# Antibody mutations at a helical site on the plant signal recognition particle 19 kDa protein

A histidine on a short helix lies at the centre of this site on the signal recognition particle 19 kDa protein of land plants, flanked by a second helical stretch and a proline-bearing loop. The binder is an antibody Fv. Every structure and effect on binding described here comes from computation, not experiment.

Target sequence: MDSGTINIKKWVVIYPVYINSKKTVAEGRRISVSKSCENPNCIEISDCCKHLKLPSAVEIDKAYPRDFMQVGRVRVQLKREDGTLLNPAITSRKHLMQKIAELVPRHPERVKKQEAQKAKKQEPQATTSTSGTSSKSGKGGKKKR

Starting Fv: VH: DVQLKQSGPGLVQPSQSLSITCTVSGFSLTDYFVHWVRQSPGKGLEWLGVITDQGVEYYNAAFISRLTISKDNSKSQVFFKMNSLQANDTGIYYCGRKSAFTGIDYWGQGTSVTVSS VL: DIQMTQTTSSLSASLGDRVTISCRASQDISNFLNWYQQKPDGTVKLLIYYTNNLASGVPSRFSGSGSGTDYSLTISNLEQEDIATYFCQQSYSDEDTFGGGTKLEIK

Co-folded model of the target and the binder:
Amino acid sequence: MDSGTINIKKWVVIYPVYINSKKTVAEGRRISVSKSCENPNCIEISDCCKHLKLPSAVEIDKAYPRDFMQVGRVRVQLKREDGTLLNPAITSRKHLMQKIAELVPRHPERVKKQEAQKAKKQEPQATTSTSGTSSKSGKGGKKKR
Amino acid sequence: DVQLKQSGPGLVQPSQSLSITCTVSGFSLTDYFVHWVRQSPGKGLEWLGVITDQGVEYYNAAFISRLTISKDNSKSQVFFKMNSLQANDTGIYYCGRKSAFTGIDYWGQGTSVTVSS
Amino acid sequence: DIQMTQTTSSLSASLGDRVTISCRASQDISNFLNWYQQKPDGTVKLLIYYTNNLASGVPSRFSGSGSGTDYSLTISNLEQEDIATYFCQQSYSDEDTFGGGTKLEIK
Repeated sequence: MDSGTINIKKWVVIYPVYINSKKTVAEGRRISVSKSCENPNCIEISDCCKHLKLPSAVEIDKAYPRDFMQVGRVRVQLKREDGTLLNPAITSRKHLMQKIAELVPRHPERVKKQEAQKAKKQEPQATTSTSGTSSKSGKGGKKKR
Repeated sequence: DVQLKQSGPGLVQPSQSLSITCTVSGFSLTDYFVHWVRQSPGKGLEWLGVITDQGVEYYNAAFISRLTISKDNSKSQVFFKMNSLQANDTGIYYCGRKSAFTGIDYWGQGTSVTVSS
Repeated sequence: DIQMTQTTSSLSASLGDRVTISCRASQDISNFLNWYQQKPDGTVKLLIYYTNNLASGVPSRFSGSGSGTDYSLTISNLEQEDIATYFCQQSYSDEDTFGGGTKLEIK
């Protein structure tokens, strides 16, 4: 049944490069580097939209037009059919991009990764016996408390 | 420390309104969502609605015609009003705080509500 | 509307046991799955959010796992204070929904 078939072609499009602090404007960034986030992906962007209560769709097989190596984009609905905003606090694509970039660093997977990196830096330089073997993807050296 | 303290009546007559005030401390209502959840013997835990940090309201569709959530940021208060209560609205009503990507990390103490004639 | 199912409504275990509580969603919820503990006195506390992230102050004997539609809460080394009812909750859709709960009792 396709009663949930929604025409998303009118939704705004966000490519990850638009908000990526590691990319230049020439490479595709669309907001200032100081308001951007590091290497966002489409899943993170979509999760931010869910927090903002905005419908979104990940289009993983679509490449950024100016760089086919930058795969994926997210379509986001800002307005209802009658033109009113779904989230009155988010009024434009640029506003959405800035808010997403603010939220991405707070994503649980990023927070977990940052905590693991801090734990590795705070381990004594002497002889964590697993440090060399765990560098590739080892899980034994996870955050200690 | 983060706290949510609830007030409101415990006994309500059928067809009357329920009002609960959730007074928060240790955080700003401009930084967090506040959710409302109830627990009843017949339906378990039931999400009722939310007011966002920006003041946008979302409601469970079953309650949207009779539920209003609002807040006053300067008083650190969130207001819950539900109209036209019936016996099956008896239960415990909670407010709770939520931030981006988390669940409801701090809960109010609950307001026990009995709807009887 | 996403339905959350906890097929086990009650569970008995001994102190020190490892206990696993299951939760199933009616559709893919993309790891937006939280776990709550409700003590017999009615107090509710967040244990796990976003599938496997431990909430502040929660002992490390609690862990979460899963993906898609199937999720689990695991309690290792069961302690007396773990007597409670455990609820899963999805936060993927606009209407957050809870599972029916699993009551954990100590033998």

Numbering runs sequentially along each chain and follows no antibody scheme. In the starting model, target His51 meets heavy Phe33 and Ala100, while heavy Phe101 lies between the helical segments. Heavy CDR-H2 reaches the loop around target Pro88, and the light chain spans target Asp47, Lys50, Pro108 and Lys112. Each round mutates the best design so far, called the parent, and is compared with it.

## Round 1: heavy Q54E

Heavy Gln54, in CDR-H2, rests against target Ala89. With glutamate in its place, the design ranks better and becomes the parent. Glu54 keeps the alanine contact and adds a salt bridge to target Lys99. The two side chains are nearly the same shape, so the gain probably comes from placing a negative charge near the lysine.

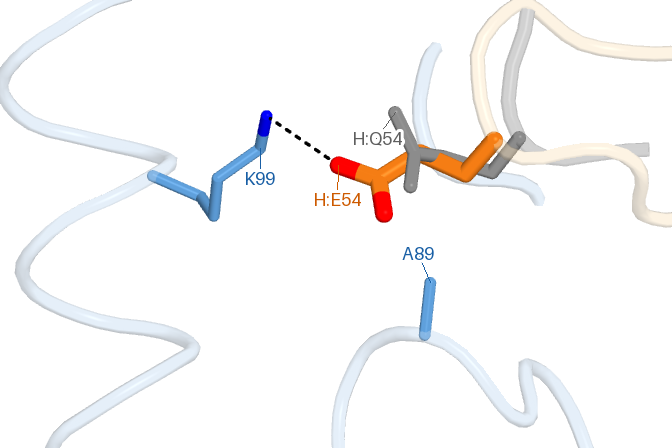
Heavy Q54E is shown with target Ala89 and Lys99, with the old side chain in gray, the new one in orange and target residues in blue. Throughout, dashed lines are the polar contacts of just the one model drawn; the text follows the consensus of the predictions, so the two can differ.

## Round 2: heavy F33T and light N52Q

Heavy Phe33 in CDR-H1 lies against target His51, and light Asn52 in CDR-L2 hydrogen-bonds to target Lys112. Changing them to threonine and glutamine, respectively, gives a variant that ranks far worse and is dropped. It has no reliable modelled pose. Loss of the aromatic surface against the histidine is a plausible cause, but the two mutations cannot be separated.

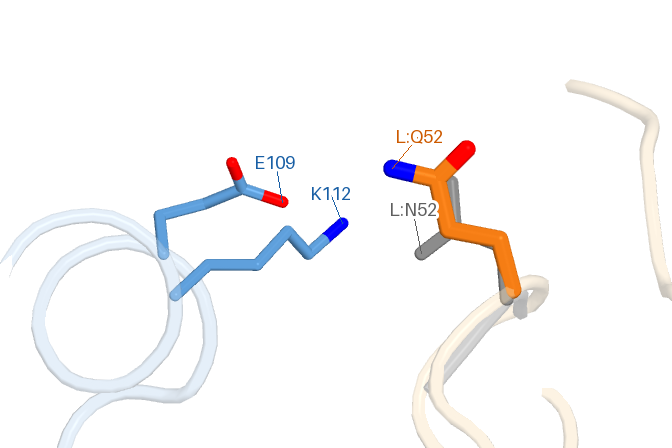
Light N52Q is shown near target Glu109 and Lys112, with the variant laid onto the parent's pose.

## Round 3: heavy F101I

Heavy Phe101 in CDR-H3 touches target Asp47, Cys48, Leu103, Arg106, His107 and Pro108. Isoleucine here ranks far worse, and the parent stands. The complex is no longer predicted with confidence. Isoleucine is also hydrophobic, but its shorter, branched side chain probably cannot span the two helical segments as a flat ring does.

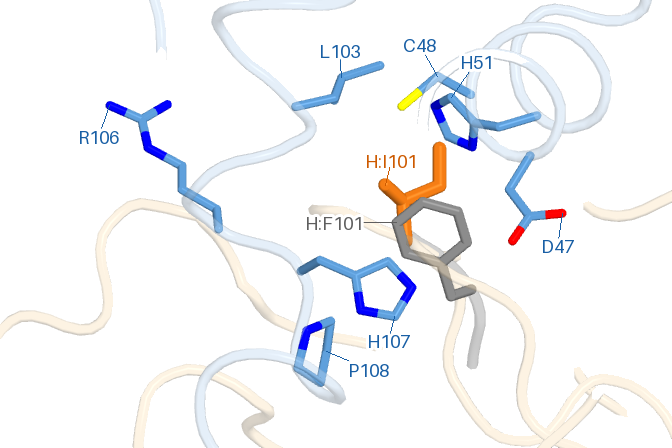
Heavy F101I is shown among target Asp47, Cys48, His51, Leu103, Arg106, His107 and Pro108.

## Round 4: heavy V56I

Heavy Val56 in CDR-H2 sits against target Pro88. Enlarged to isoleucine, it yields a design that ranks worse, so valine stays. Ile56 touches the same proline and gains no partner. The contacts do not explain the loss, although the extra carbon may fit poorly against the loop.

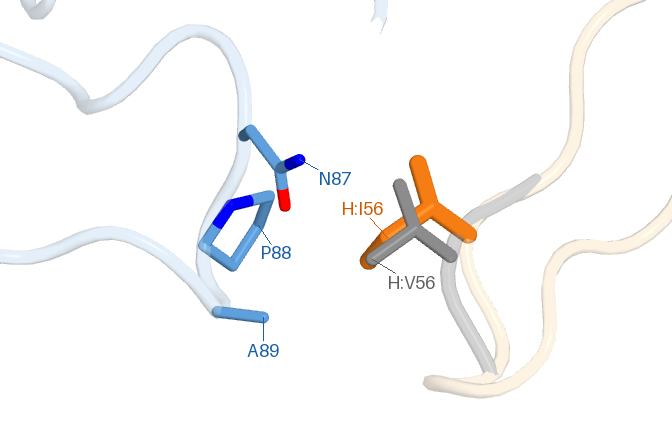
Heavy V56I is shown beside target Asn87, Pro88 and Ala89.

## Round 5: light N52D

Aspartate replaces light Asn52, the hydrogen-bond partner of target Lys112. The ranking is essentially unchanged, and the mutation is not kept. Asp52 forms a salt bridge with the lysine but also lies close to target Glu109. Attraction to one neighbour and repulsion from the other may roughly cancel.

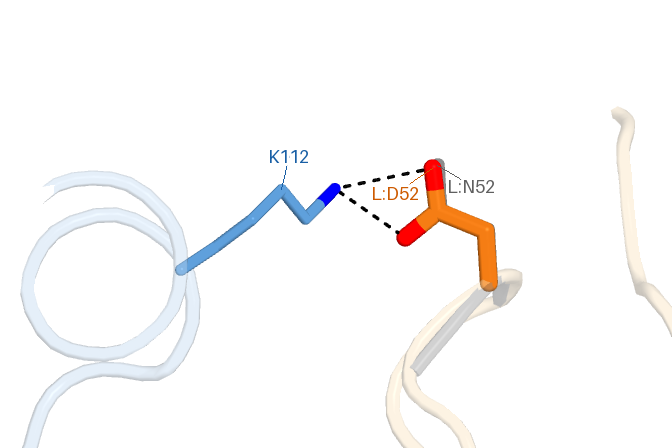
Light N52D is shown with target Lys112.

## Round 6: heavy Y58H and A100T

In the parent, heavy Tyr58 of CDR-H2 contacts target Lys53 and hydrogen-bonds to the backbone of target Leu86, while heavy Ala100 of CDR-H3 touches target His51. The variant with histidine at 58 and threonine at 100 ranks far worse and is discarded. Its placement on the target is uncertain. A smaller, more polar ring at 58 could be responsible, as could a branched side chain at 100.

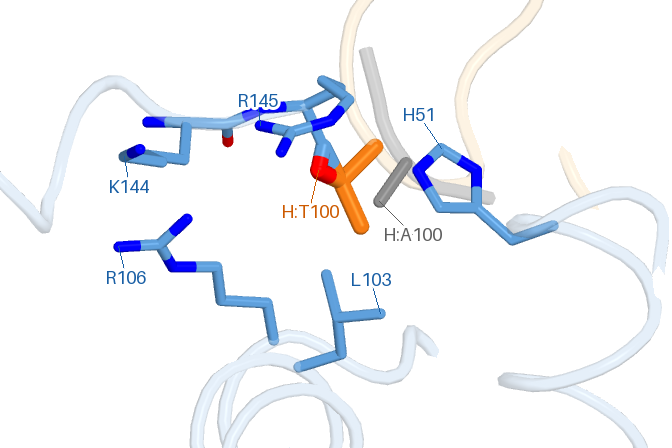
Heavy A100T is shown with target His51, Leu103, Arg106, Lys144 and Arg145.

## Round 7: heavy A100N

Heavy Ala100, whose methyl group meets target His51, now changes alone, to asparagine. This design ranks far worse, leaving the parent in place. No dependable pose emerges. The likely reading is that the space beside the histidine does not accommodate a larger, polar side chain.

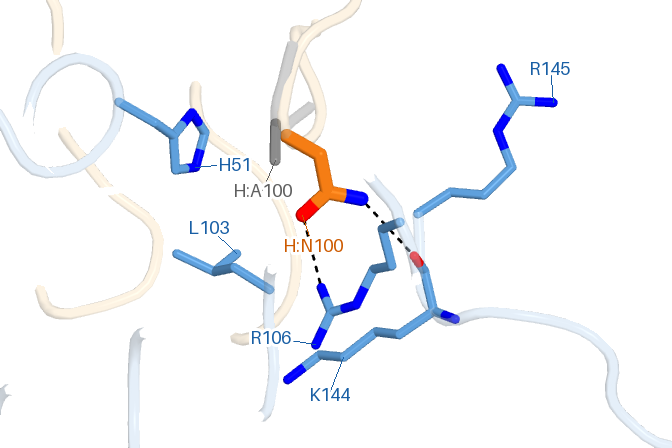
Heavy A100N is shown near target His51, Leu103, Arg106, Lys144 and Arg145.

## Round 8: light F32Y

Light Phe32 in CDR-L1 lies across target Asp47 and Lys50. The tyrosine variant ranks far worse and is not adopted. The model cannot place it with confidence, so there are no new contacts to interpret. Only a hydroxyl has been added, which suggests that the ring tip has no room for it or no suitable polar partner.

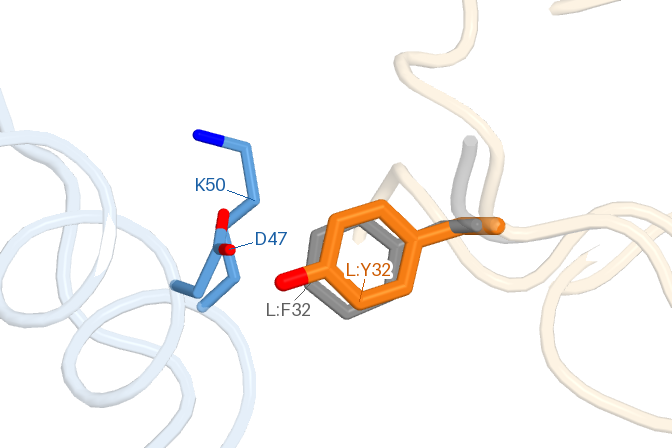
Light F32Y is shown with target Asp47 and Lys50.

## Round 9: heavy F33Y and S99E

Heavy Phe33 rests on target His51, which heavy Ser99 in CDR-H3 only grazes. With tyrosine at 33 and glutamate at 99, the design ranks about level with the parent, and neither mutation is carried forward. Tyr33 retains the ring contact and hydrogen-bonds to both the side chain and backbone of the histidine, while Glu99 forms a salt bridge with target Arg106. These added interactions do not explain the flat result. One possibility is that fitting and partly burying the glutamate costs as much as the new bonds provide.

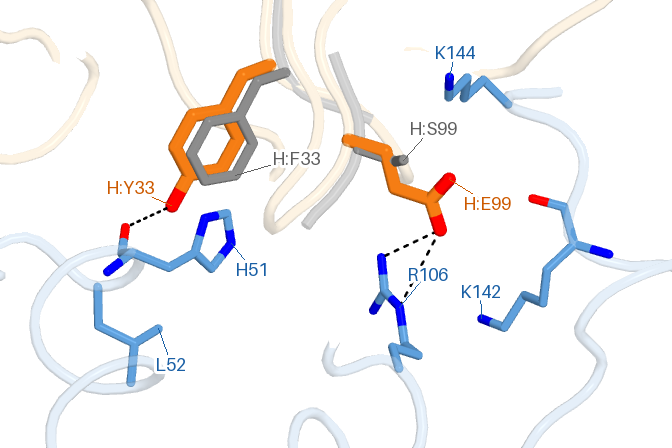
Heavy F33Y and S99E are shown with target His51, Leu52, Arg106, Lys142 and Lys144.

## Round 10: heavy S99H

Histidine takes the place of heavy Ser99, which makes only marginal contact with target His51. The result ranks far worse, and serine remains. No well-defined complex is predicted. A bulky ring may crowd the interface or disturb the CDR-H3 loop that presents heavy Ala100 and Phe101.

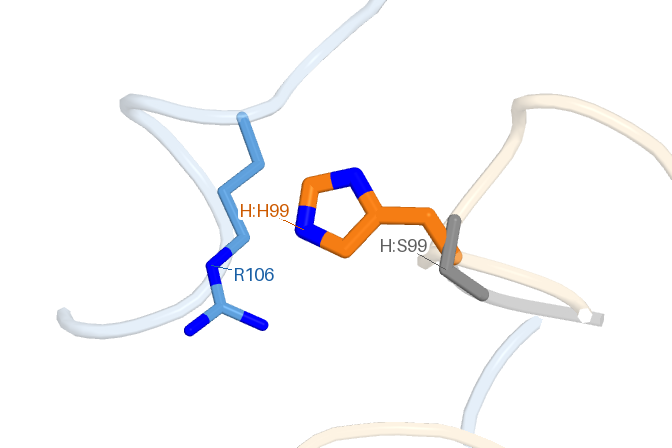
Heavy S99H is shown beside target Arg106.

## Round 11: heavy F33Y and Y58F

Heavy Phe33, against target His51, gains a hydroxyl. Heavy Tyr58, which touches target Lys53 and bonds to the backbone of target Leu86, loses one. The pair ranks far better and defines the new parent.

Tyr33 again lies on the histidine and hydrogen-bonds to its side chain and backbone. Phe58 gives up the backbone bond but contacts target Asn87 as well as Lys53. A hydroxyl with good partners at 33 and a better-seated ring at 58 could both contribute. Neither mutation is tested alone, and F33Y brings no net gain alongside S99E, so the credit belongs to the pair.

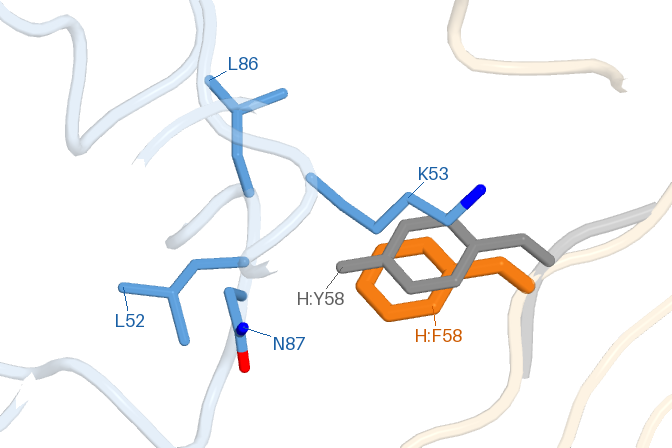
Heavy Y58F is shown with target Leu52, Lys53, Leu86 and Asn87.

## Round 12: heavy A100Q and light Y50Q

Heavy Ala100 touches target His51, while light Tyr50 in CDR-L2 hydrogen-bonds to target Asp47 and leans on target His107 and Pro108. Glutamine at both positions ranks far worse, so the parent is retained. The variant lacks a trustworthy pose. Crowding at heavy 100 would agree with round 7, but removing the light-chain ring could also be costly.

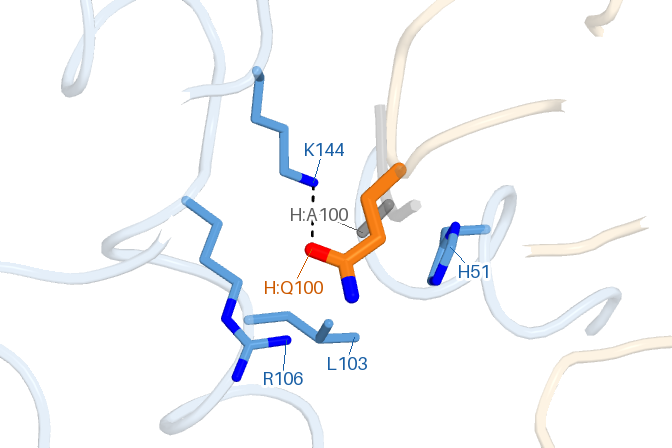
Heavy A100Q is shown with target His51, Leu103, Arg106 and Lys144.

## Round 13: heavy Y32G

Heavy Tyr32 in CDR-H1 has no consistent contact with the target. Reduced to glycine, it gives a design that ranks worse and is set aside. Gly32 has no stable target contact either, yet the antibody shifts position. The tyrosine may support the loop that carries heavy Tyr33, which glycine would leave more flexible.

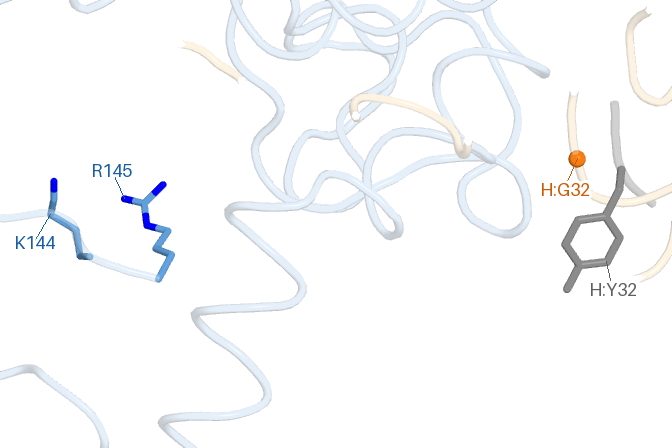
Heavy Y32G is shown with target Lys144 and Arg145.

## Round 14: light Y92S

Light Tyr92 in CDR-L3 lies against target Lys50. The serine variant ranks better and takes over as parent. Ser92 still touches that lysine, and light Ser30 now does too. A backbone hydrogen bond to target Lys53 passes from light Asp94 to light Ser93, and the salt bridge to target Lys99 passes from heavy Glu54 to heavy Asp53. Removing the large ring probably allows small adjustments across both chains.

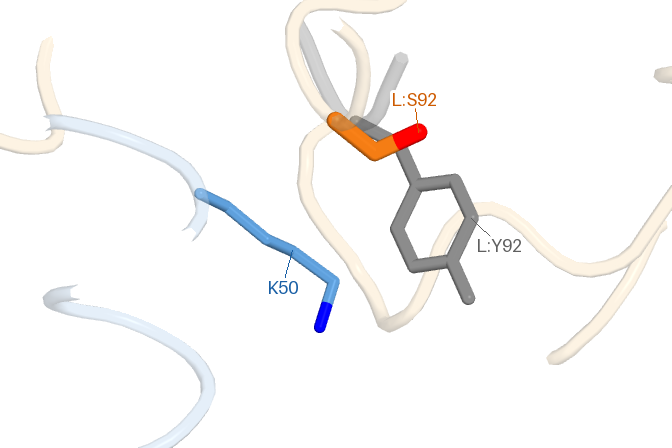
Light Y92S is shown beside target Lys50.

## Round 15: light S93T

Light Ser93 in CDR-L3 uses its backbone to hydrogen-bond to target Lys53. Threonine here ranks about the same and is not kept. The bond persists, as expected for an interaction that does not involve the side chain. The salt bridge to target Lys99 returns from heavy Asp53 to Glu54, suggesting that either acid can serve.

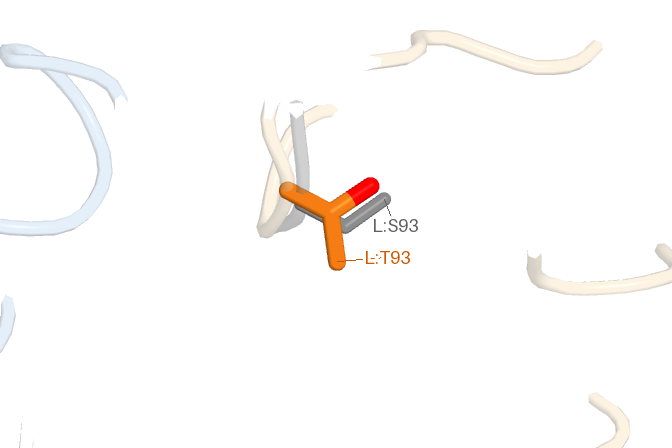
Light S93T is shown with no target residue close enough to be drawn.

## Round 16: heavy F58Q

Heavy Phe58 contacts target Lys53 and Asn87. When it becomes glutamine, the design ranks far worse and the parent holds. Gln58 reaches only the lysine, and the pose moves. The salt bridge from heavy Asp53 to target Lys99 disappears, as does the packing of light Tyr50 against target Asp47 and of light Asp94 against target Lys53. The phenyl ring therefore seems to help orient the whole Fv.

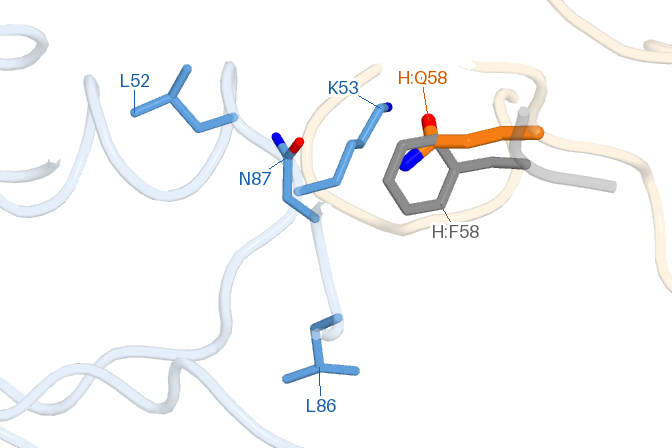
Heavy F58Q is shown with target Leu52, Lys53, Leu86 and Asn87.

## The design with heavy F33Y, Q54E and Y58F and light Y92S

The best design overall comes from round 14 and includes the mutations kept in rounds 1 and 11. It ranks far better than the starting Fv, and its interface is predicted with confidence.

Final Fv: VH: DVQLKQSGPGLVQPSQSLSITCTVSGFSLTDYYVHWVRQSPGKGLEWLGVITDEGVEFYNAAFISRLTISKDNSKSQVFFKMNSLQANDTGIYYCGRKSAFTGIDYWGQGTSVTVSS VL: DIQMTQTTSSLSASLGDRVTISCRASQDISNFLNWYQQKPDGTVKLLIYYTNNLASGVPSRFSGSGSGTDYSLTISNLEQEDIATYFCQQSSSDEDTFGGGTKLEIK

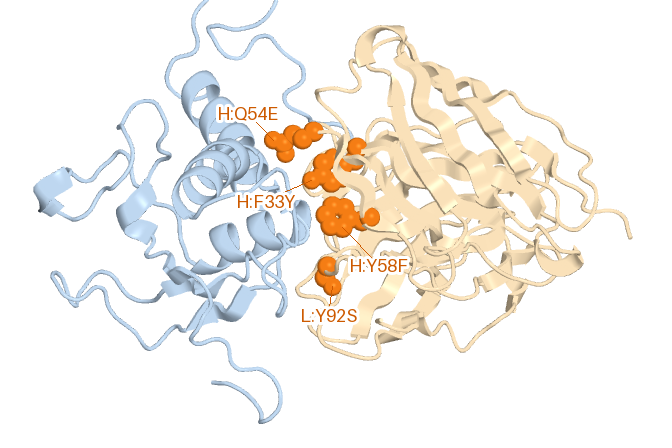
The whole final complex is shown with the target in pale blue, the binder in pale orange and the side chains that differ from the start as orange spheres.

## What the predictions favor at this site

The predictions favor an aromatic core around target His51 and the neighbouring helical surface. Heavy Phe101 spans the helical segments, with a small alanine beside it at heavy 100. Heavy Tyr33, hydrogen-bonded to the histidine, is favored in combination with heavy Phe58 against target Lys53 and Asn87. Light 32 does better as phenylalanine than as tyrosine. Light Tyr50 links target Asp47 and His107, although its contribution is not isolated.

At the edges, the models prefer an acidic residue in CDR-H2 within reach of target Lys99, valine over isoleucine at heavy 56, and serine over tyrosine at light 92. A new salt bridge is not always enough: an acid at light 52, close to target Glu109, brings no predicted gain.

The changes to avoid are enlarging heavy Ala100, placing histidine at heavy 99, adding a hydroxyl to light Phe32, and removing the rings at heavy 58 or 101. The predictions also favor tyrosine over glycine at heavy 32, even though it makes no lasting contact with the target.